Mutating a helical minibinder against NifU

The target was nitrogen fixation protein NifU from Lactobacillales, possibly a single domain of it. Its site was largely helical, with hydrophobic side chains lying between arginines at one end and acidic residues at the other.

Target sequence: MRSKRLEMLYKTLIKEHSNNPSNKKSLADATGEIELFNPSCGDLIVVQFKLDGDILTEVCFEGQGCAISMASASMMSELMQGKTLNEVNNLIETFYQLVQGNEDIDTESLKDAVYLEGVSKFPTRIRCATLSWHALEQGLEEYE

Starting binder, 92 residues: NRRRRRRRRRYRRYLRRAIEVVESKFDELEEAMEELGLSEEEREESKEELFNIFYQIFNAAEDDAELLEAAAEEMIEAFEEFMRRFLRRYAQ

Folding the sequences together gives this model.
Amino acid sequence: MRSKRLEMLYKTLIKEHSNNPSNKKSLADATGEIELFNPSCGDLIVVQFKLDGDILTEVCFEGQGCAISMASASMMSELMQGKTLNEVNNLIETFYQLVQGNEDIDTESLKDAVYLEGVSKFPTRIRCATLSWHALEQGLEEYE
Amino acid sequence: NRRRRRRRRRYRRYLRRAIEVVESKFDELEEAMEELGLSEEEREESKEELFNIFYQIFNAAEDDAELLEAAAEEMIEAFEEFMRRFLRRYAQ
């Protein structure tokens, strides 16, 4: 269970991801690409991905934004590598429930992204946390 | 730089491990306090004591990957000592 007492530890990991994001790069020959902008915070994110059949073999991103949006993109990109599309959709739904404050979820499946749970107390931060996940979701929906 | 990225990934891995150790040990304490029927005040005092022990170990590691790796093991050892004192205090 995520404790308010341990928030300092969670913030340290979030800051680590924000300052040293995983998979922040461009993909050559990406299967798809989607750009989303959050006007509330000025976050801009471009998510690129590669599919091999129903396997999401690579997920990368570029962009600029607040610490939450950058950390969330880093965490999402680590999590989604090598996942099937069904697994990806389930993980996205689980993450949306987490940041909306639902406590009855499988937190172990989210790995580092579970530590963003605290954003549920701040509606504007929920938009920052979900931006990259929305981008991946929309990109996959547009790919056929 | 590939070497710098590898060092940051090592640091993140050890940071993740330290967090998991802390959470796991608080879960163990919660179970023990439930089994012993501690009051809310006693539970809060015990959790605060354990947190302060872990915080000192974590803070001493700063941003150093090697110290952070050692911190997880130090936290496990410190928890064992804490639990021996805790059980001596409440398990009678």
């Amino acid at each position: 269970m995520r404790s308010k007492r341990l928030e300092m530890l969670y913030k340290t990991l979030i800051k680590e991801h924000s300052n040293n994001p995983s998979n922040k790069k461009s993909l050559a020959d990406a299967t798809g690409e989607i750009e989303l902008f959050n006007p509330s915070c000025g976050d801009l994110i471009v998510v690129q991905f590669k599919l091999d059949g129903d396997i999401l073999t690579e997920v990368c991103f570029e962009g600029q934004g607040c610490a939450i949006s950058m950390a969330s993109a880093s965490m999402m990109s680590e999590l989604m590598q090598g996942k099937t599309l069904n697994e990806v959709n389930n993980l996205i739904e689980t993450f949306y429930q987490l940041v909306q404050g639902n406590e009855d979820i499988d937190t172990e499946s989210l790995k580092d992204a579970v530590y963003l749970e605290g954003v549920s107390k701040f509606p504007t931060r929920i938009r920052c946390a979900t931006l990259s996940w929305h981008a991946l979701e929309q990109g996959l929906e547009e790919y056929e | 730089n590939r070497r710098r990225r590898r060092r940051r990934r090592r640091y993140r891995r050890y940071l993740r491990r330290a967090i998991e150790v802390v959470e796991s040990k608080f879960d163990e304490l919660e179970e023990a306090m439930e089994e012993l029927g501690l009051s809310e005040e006693e539970r809060e005092e015990s959790k605060e004591e354990l947190f302060n022990i872990f915080y000192q170990i974590f803070n001493a590691a700063e941003d150093d990957a090697e110290l952070l790796e050692a911190a997880a093991e130090e936290m496990i050892e410190a928890f064992e000592e804490f639990m021996r004192r805790f059980l001596r205090r409440y398990a009678q």

All structures and binding outcomes were computed, and none was measured. Each trial mutated the baseline, meaning the best design so far. Mutated residues belong to the binder, and target residues are labelled as such.

1. I19->D and E23->S altered helix 1. I19 had nestled among target L9, Y10, L13 and Y115, while E23 engaged target R2 and Y10. Predicted affinity fell sharply relative to the baseline. No reliable binding arrangement emerged, plausibly because a charge had entered a hydrophobic patch, though losing E23 may also have mattered.

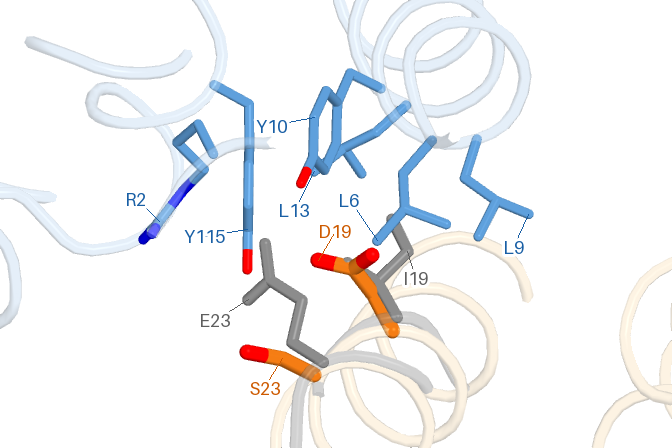
I19->D and E23->S overlaid on the baseline pose, with old side chains gray, new ones orange, and target residues including R2, L9 and Y10 blue. These views use one predicted model apiece and draw its polar contacts as dashes; the discussion ignores those that don't recur across predictions.

2. E48->K, F51->Y and F58->Y altered helix 2. E48 had paired with target R5, F51 touched target R5 and L6, and F58 touched target M8, L9 and T12. The mutations greatly lowered computed affinity. K48 found no lasting partner, although both tyrosines kept contact. Charge reversal or partly buried hydroxyls may have been responsible.

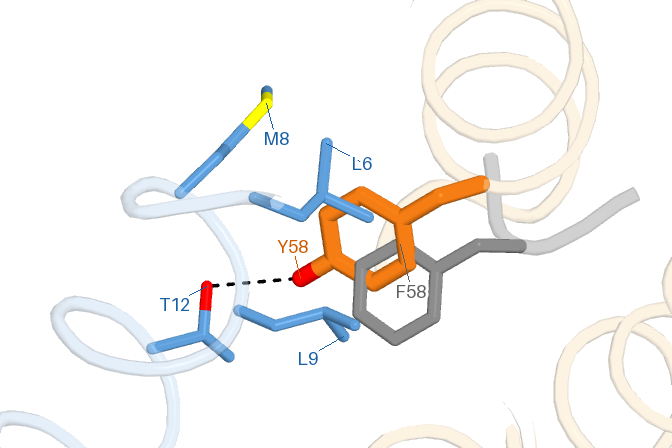
F58->Y beside target M8, L9 and T12.

3. R4->Y changed a residue without steady contacts, and R12->K one that engaged target E16, H17, N20, S22 and E78. They left the modelled hold tighter and entered the baseline. K12 kept those partners, minus the salt bridge to target E16, and Y4 grazed target N20. These contacts did not explain the gain.

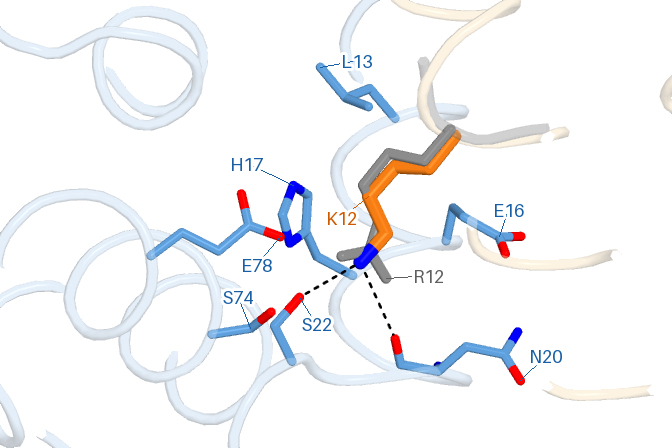
R12->K among target E16, H17, N20, S22 and E78.

4. K12->R revisited that polar cluster, alongside K25->L, off the interface, and E48->D, where glutamate now only brushed target R5. The variant was predicted to bind far worse than the baseline. R12 added a hydrogen bond to target H17 and D48 paired with target R5, while binder F58 left target M8. No clear cause emerged.

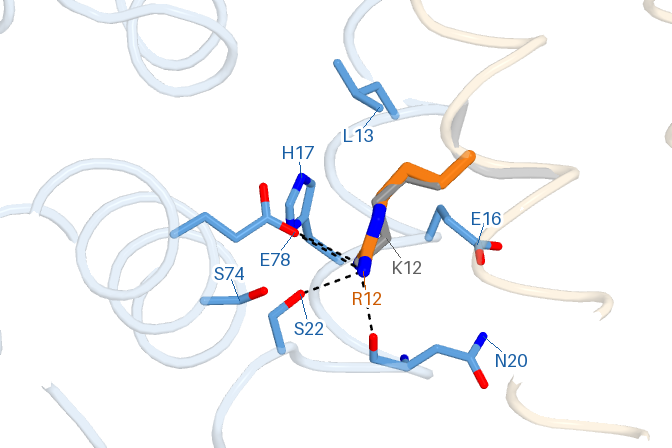
K12->R near target L13, E16, H17 and E78.

5. F51->W and F58->Y enlarged the rings lying against target R5 and L6, and target M8, L9 and T12, respectively. The prediction was a poorer binder. W51 also reached target M8 and L9, but Y58 lost target T12 and binder K12 lost its bridge to target E78. The added bulk may have shifted the binder.

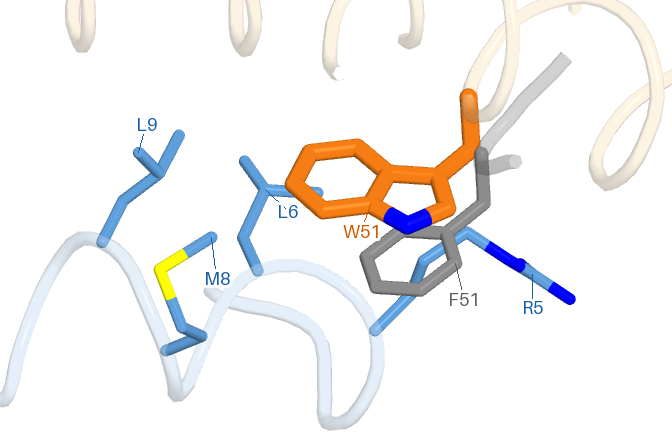
F51->W beside target R5, L6, M8 and L9.

6. K47->A removed a positive charge near target R5, while L68->M and I76->E changed helix 3 residues without steady target contacts. The modelled complex was more stable, and all three joined the baseline. A47 skimmed target R5, and binder E23 regained a salt bridge to target R2. Relief of repulsion was a plausible reason, though no mutation was isolated.

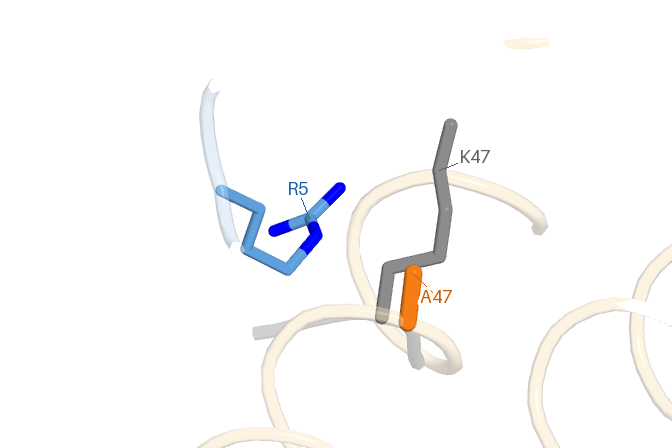
K47->A next to target R5.

7. A18->V lay off the interface, whereas Y55->N removed a ring resting on target M8 and L9. Predicted affinity stayed about level, and the baseline was retained. N55 only brushed target M8, suggesting that the ring was dispensable, at least alongside V18.

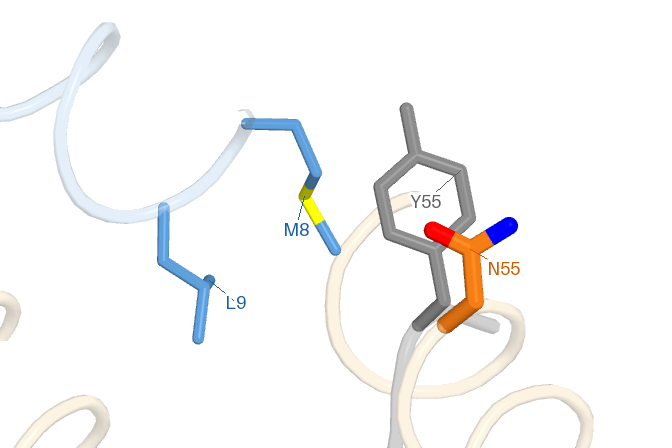
Y55->N beside target M8 and L9.

8. K12->R, facing the cluster around target E78, accompanied V22->A, where valine touched target L6 and L9. The pair lowered computed affinity. R12 bridged to both target E16 and E78, and A22 reached only target L6. Lysine perhaps fitted the cluster better, though reduced packing could have contributed.

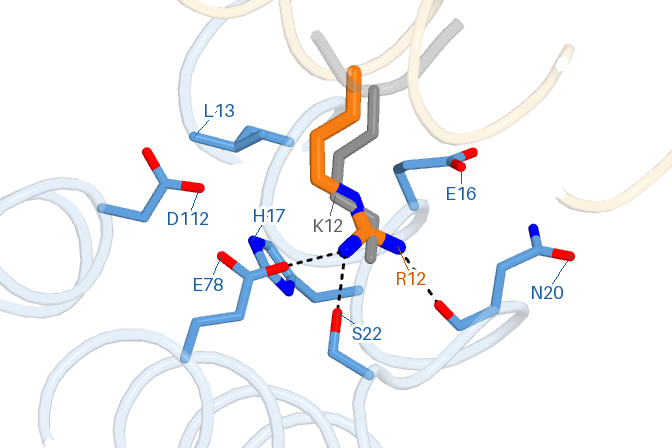
K12->R among target E16, H17, S22 and E78.

9. F26->M replaced a ring against target R5 and L6, and E44->D shortened an acid paired with target R5. They left the predicted hold much as it was and were not kept. M26 made only light contact, but D44 preserved the salt bridge, suggesting that charge mattered more than length there.

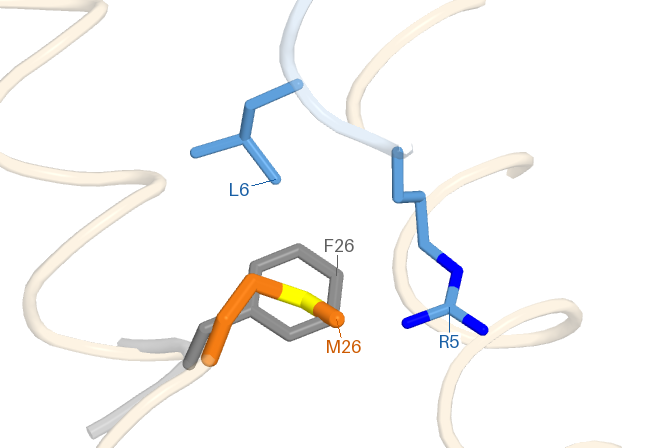
F26->M beside target R5 and L6.

10. K12->V replaced the lysine bonded to target N20, S22 and E78, and E48->Q neutralized an acid grazing target R5. The variant was expected to bind far worse. V12 touched only target E16, and binder R16 also lost target E78. Valine probably lacked the reach and charge this cluster needed.

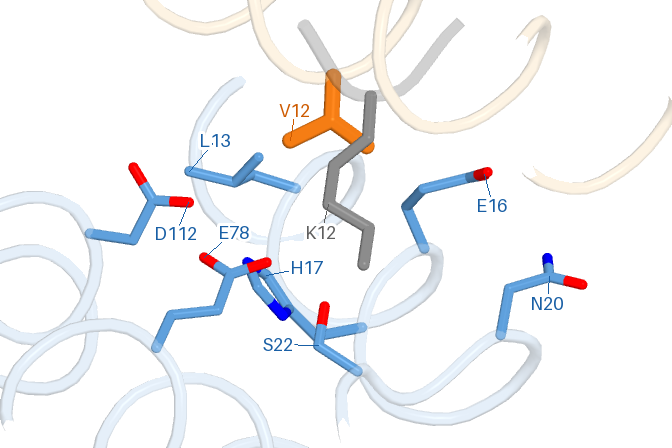
K12->V near target E16, N20, S22 and E78.

11. I19->E, V22->I and E28->Q came together. I19 had occupied the patch around target L9 and Y10, V22 touched target L6 and L9, and E28 had no steady partner. The prediction was a much poorer binder, with no dependable placement on the target. As in trial 1, burying an acid was a likely cause.

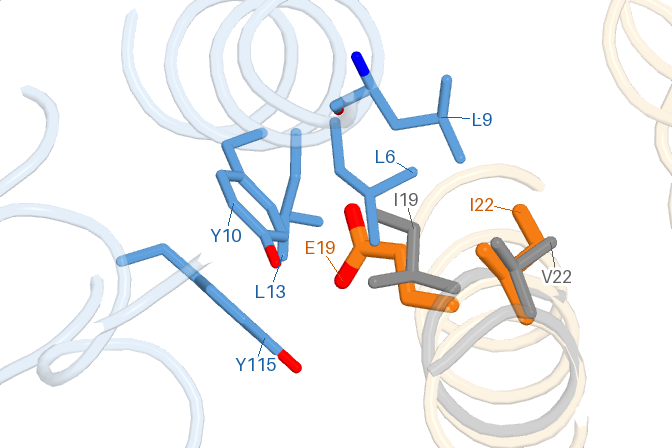
I19->E and V22->I overlaid on the baseline pose near target L6, L9, Y10 and L13.

12. L15->Y, R16->K and E48->P were combined. L15 had rested on target T12 and L13, R16 bridged target E78 and D112, and E48 brushed target R5. The computed complex was far less stable, and its geometry was uncertain. Crowding by tyrosine, lysine's shorter reach or helix distortion by proline could each have contributed.

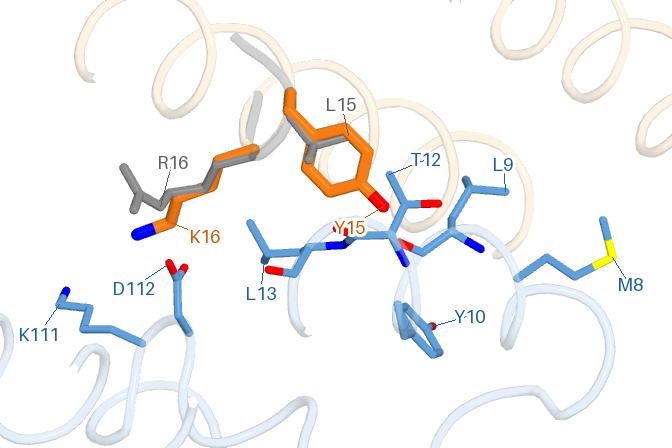
L15->Y and R16->K overlaid on the baseline pose near target T12, L13 and D112.

13. E44->R reversed a charge paired with target R5, and Y55->F removed the hydroxyl from a ring on target M8 and L9. Predicted affinity fell. F55 kept both contacts while R44 had no steady partner, making the lost salt bridge the likelier cause.

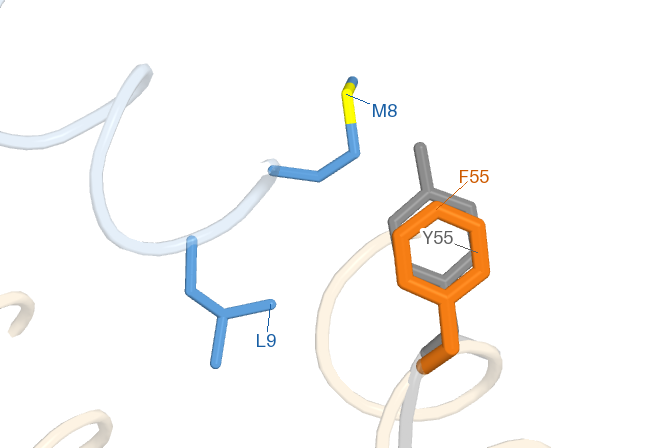
Y55->F against target M8 and L9.

14. Y4->H, R16->Q and E23->L altered helix 1. Y4 had grazed target N20, R16 bridged target E78 and D112, and E23 bonded to target R2, Y10 and Y115. The mutations lowered computed affinity steeply. No trustworthy arrangement remained, perhaps because two charged anchors had vanished together.

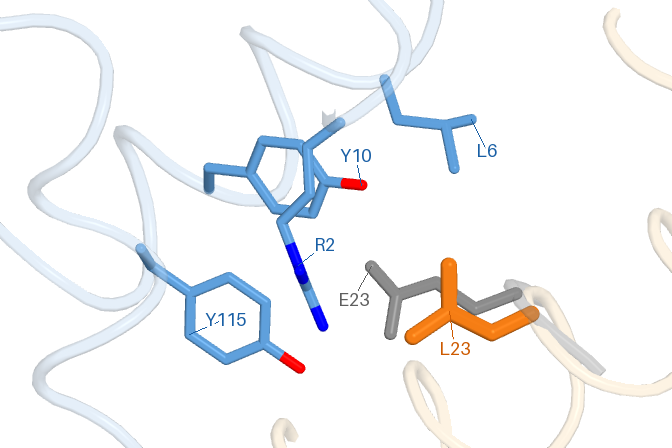
E23->L overlaid on the baseline pose near target R2, Y10 and Y115.

15. E23->N joined E44->R and Y55->F, changing the partners of target R2, R5 and M8, respectively. They left the modelled hold much looser. N23 kept hydrogen bonds to target Y10 and Y115 but lost the salt bridge to target R2. Only this mutation distinguished the variant from the milder trial 13, suggesting that glutamate's charge or reach mattered.

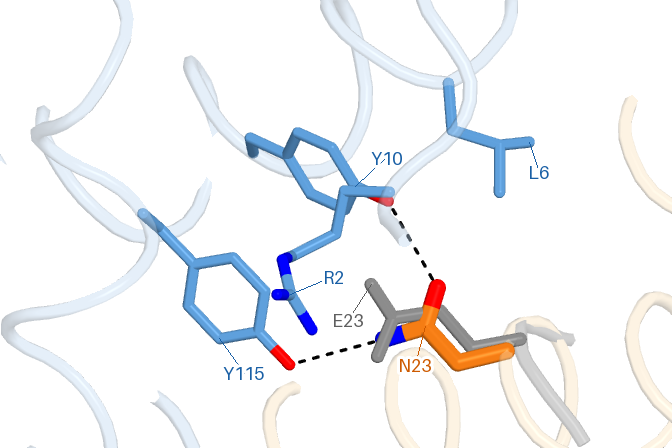
E23->N among target R2, L6, Y10 and Y115.

16. K12->M and R16->K changed both residues paired with target E78. The variant was predicted to bind far worse. M12 lay against target L13, E16 and H17, and K16 still paired with target D112, but neither engaged target E78. Packing apparently could not replace those salt bridges.

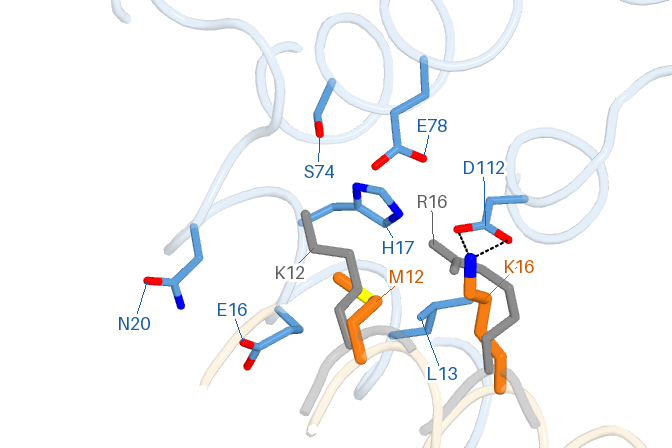
K12->M and R16->K near target H17, E78 and D112.

17. L15->F enlarged the residue on target T12 and L13, and R16->E reversed the charge bridging target E78 and D112. The prediction was a far poorer binder that could not be placed reliably. Repulsion between acids was a likely reason, perhaps compounded by crowding from the ring.

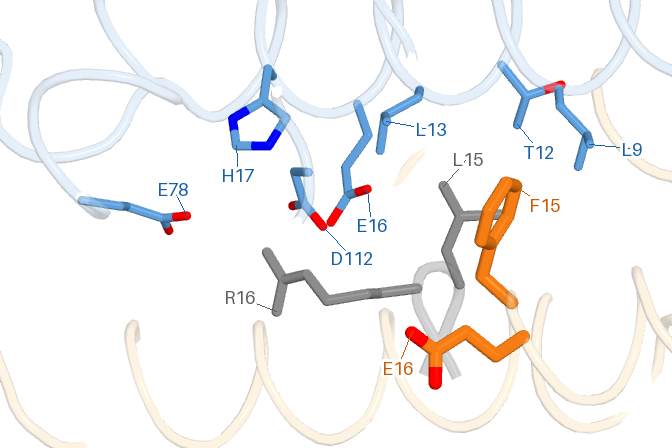
L15->F and R16->E overlaid on the baseline pose near target T12, L13, E78 and D112.

18. V22->A, E48->D and F51->Q were combined. V22 had touched target L6 and L9, E48 grazed target R5, and F51 covered target R5 and L6. The modelled complex was more stable, and this variant became the baseline. D48 formed a salt bridge with target R5, and Q51 hydrogen-bonded to that arginine's side chain and backbone. Since the other two mutations had appeared in losing trials, Q51's polar contacts may have made the difference, though it was never tested alone.

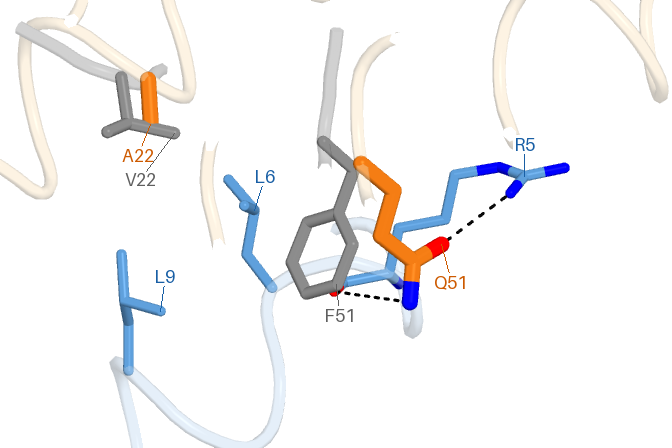
F51->Q and V22->A beside target R5, L6 and L9.

19. Y4->T, L15->W and F58->Y changed residues touching target N20, target T12 and L13, and target L9 and T12, respectively. Predicted affinity fell sharply. W15 met target L13 and E16, and binder R8 lost its salt bridge to target E16. Tryptophan may have been too large for leucine's place.

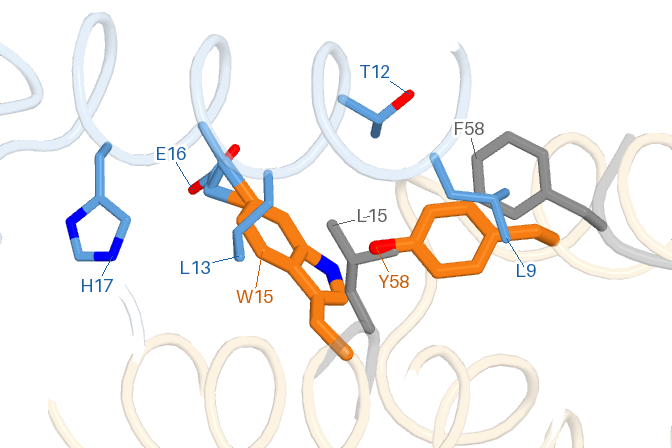
L15->W and F58->Y near target L9, T12, L13 and E16.

The best design came from trial 18 and was predicted to bind far better than the start. It carried R4->Y, R12->K, V22->A, K47->A, E48->D, F51->Q, L68->M and I76->E.

Final sequence: NRRYRRRRRRYKRYLRRAIEVAESKFDELEEAMEELGLSEEEREESADELQNIFYQIFNAAEDDAELMEAAAEEMEEAFEEFMRRFLRRYAQ

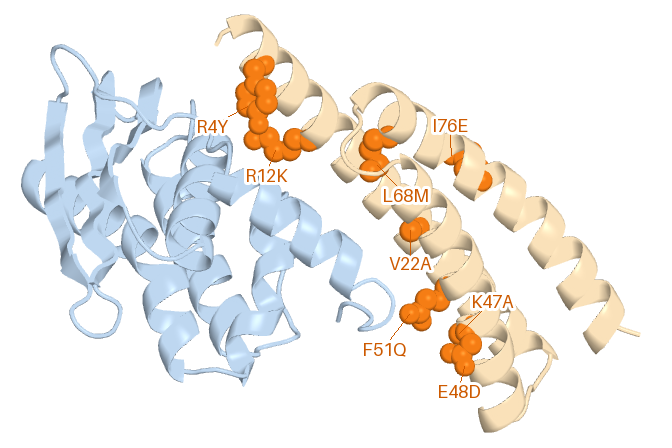
The final complex, with the target pale blue, the binder pale orange and side chains differing from the start as orange spheres.

Because mutations came in groups, the preferences of single positions remained inferences. The predictions favored aliphatic side chains at binder L15 and I19, against the hydrophobic patch around target L9 and L13. They favored complementary charges on either side, with binder K12 and R16 facing target E78, R16 also reaching target D112, and binder E23 facing target R2. Around target R5, they favored acids at binder positions 44 and 48, a small neutral residue at 47 and glutamine at 51. Binder positions 22, 26 and 55 could accept smaller side chains in some combinations. The predictions disfavored designs with an acid at 19, an aromatic ring at 15, tyrosine at 58, a lost charge at 12, 16 or 23, or a positive charge beside target R5.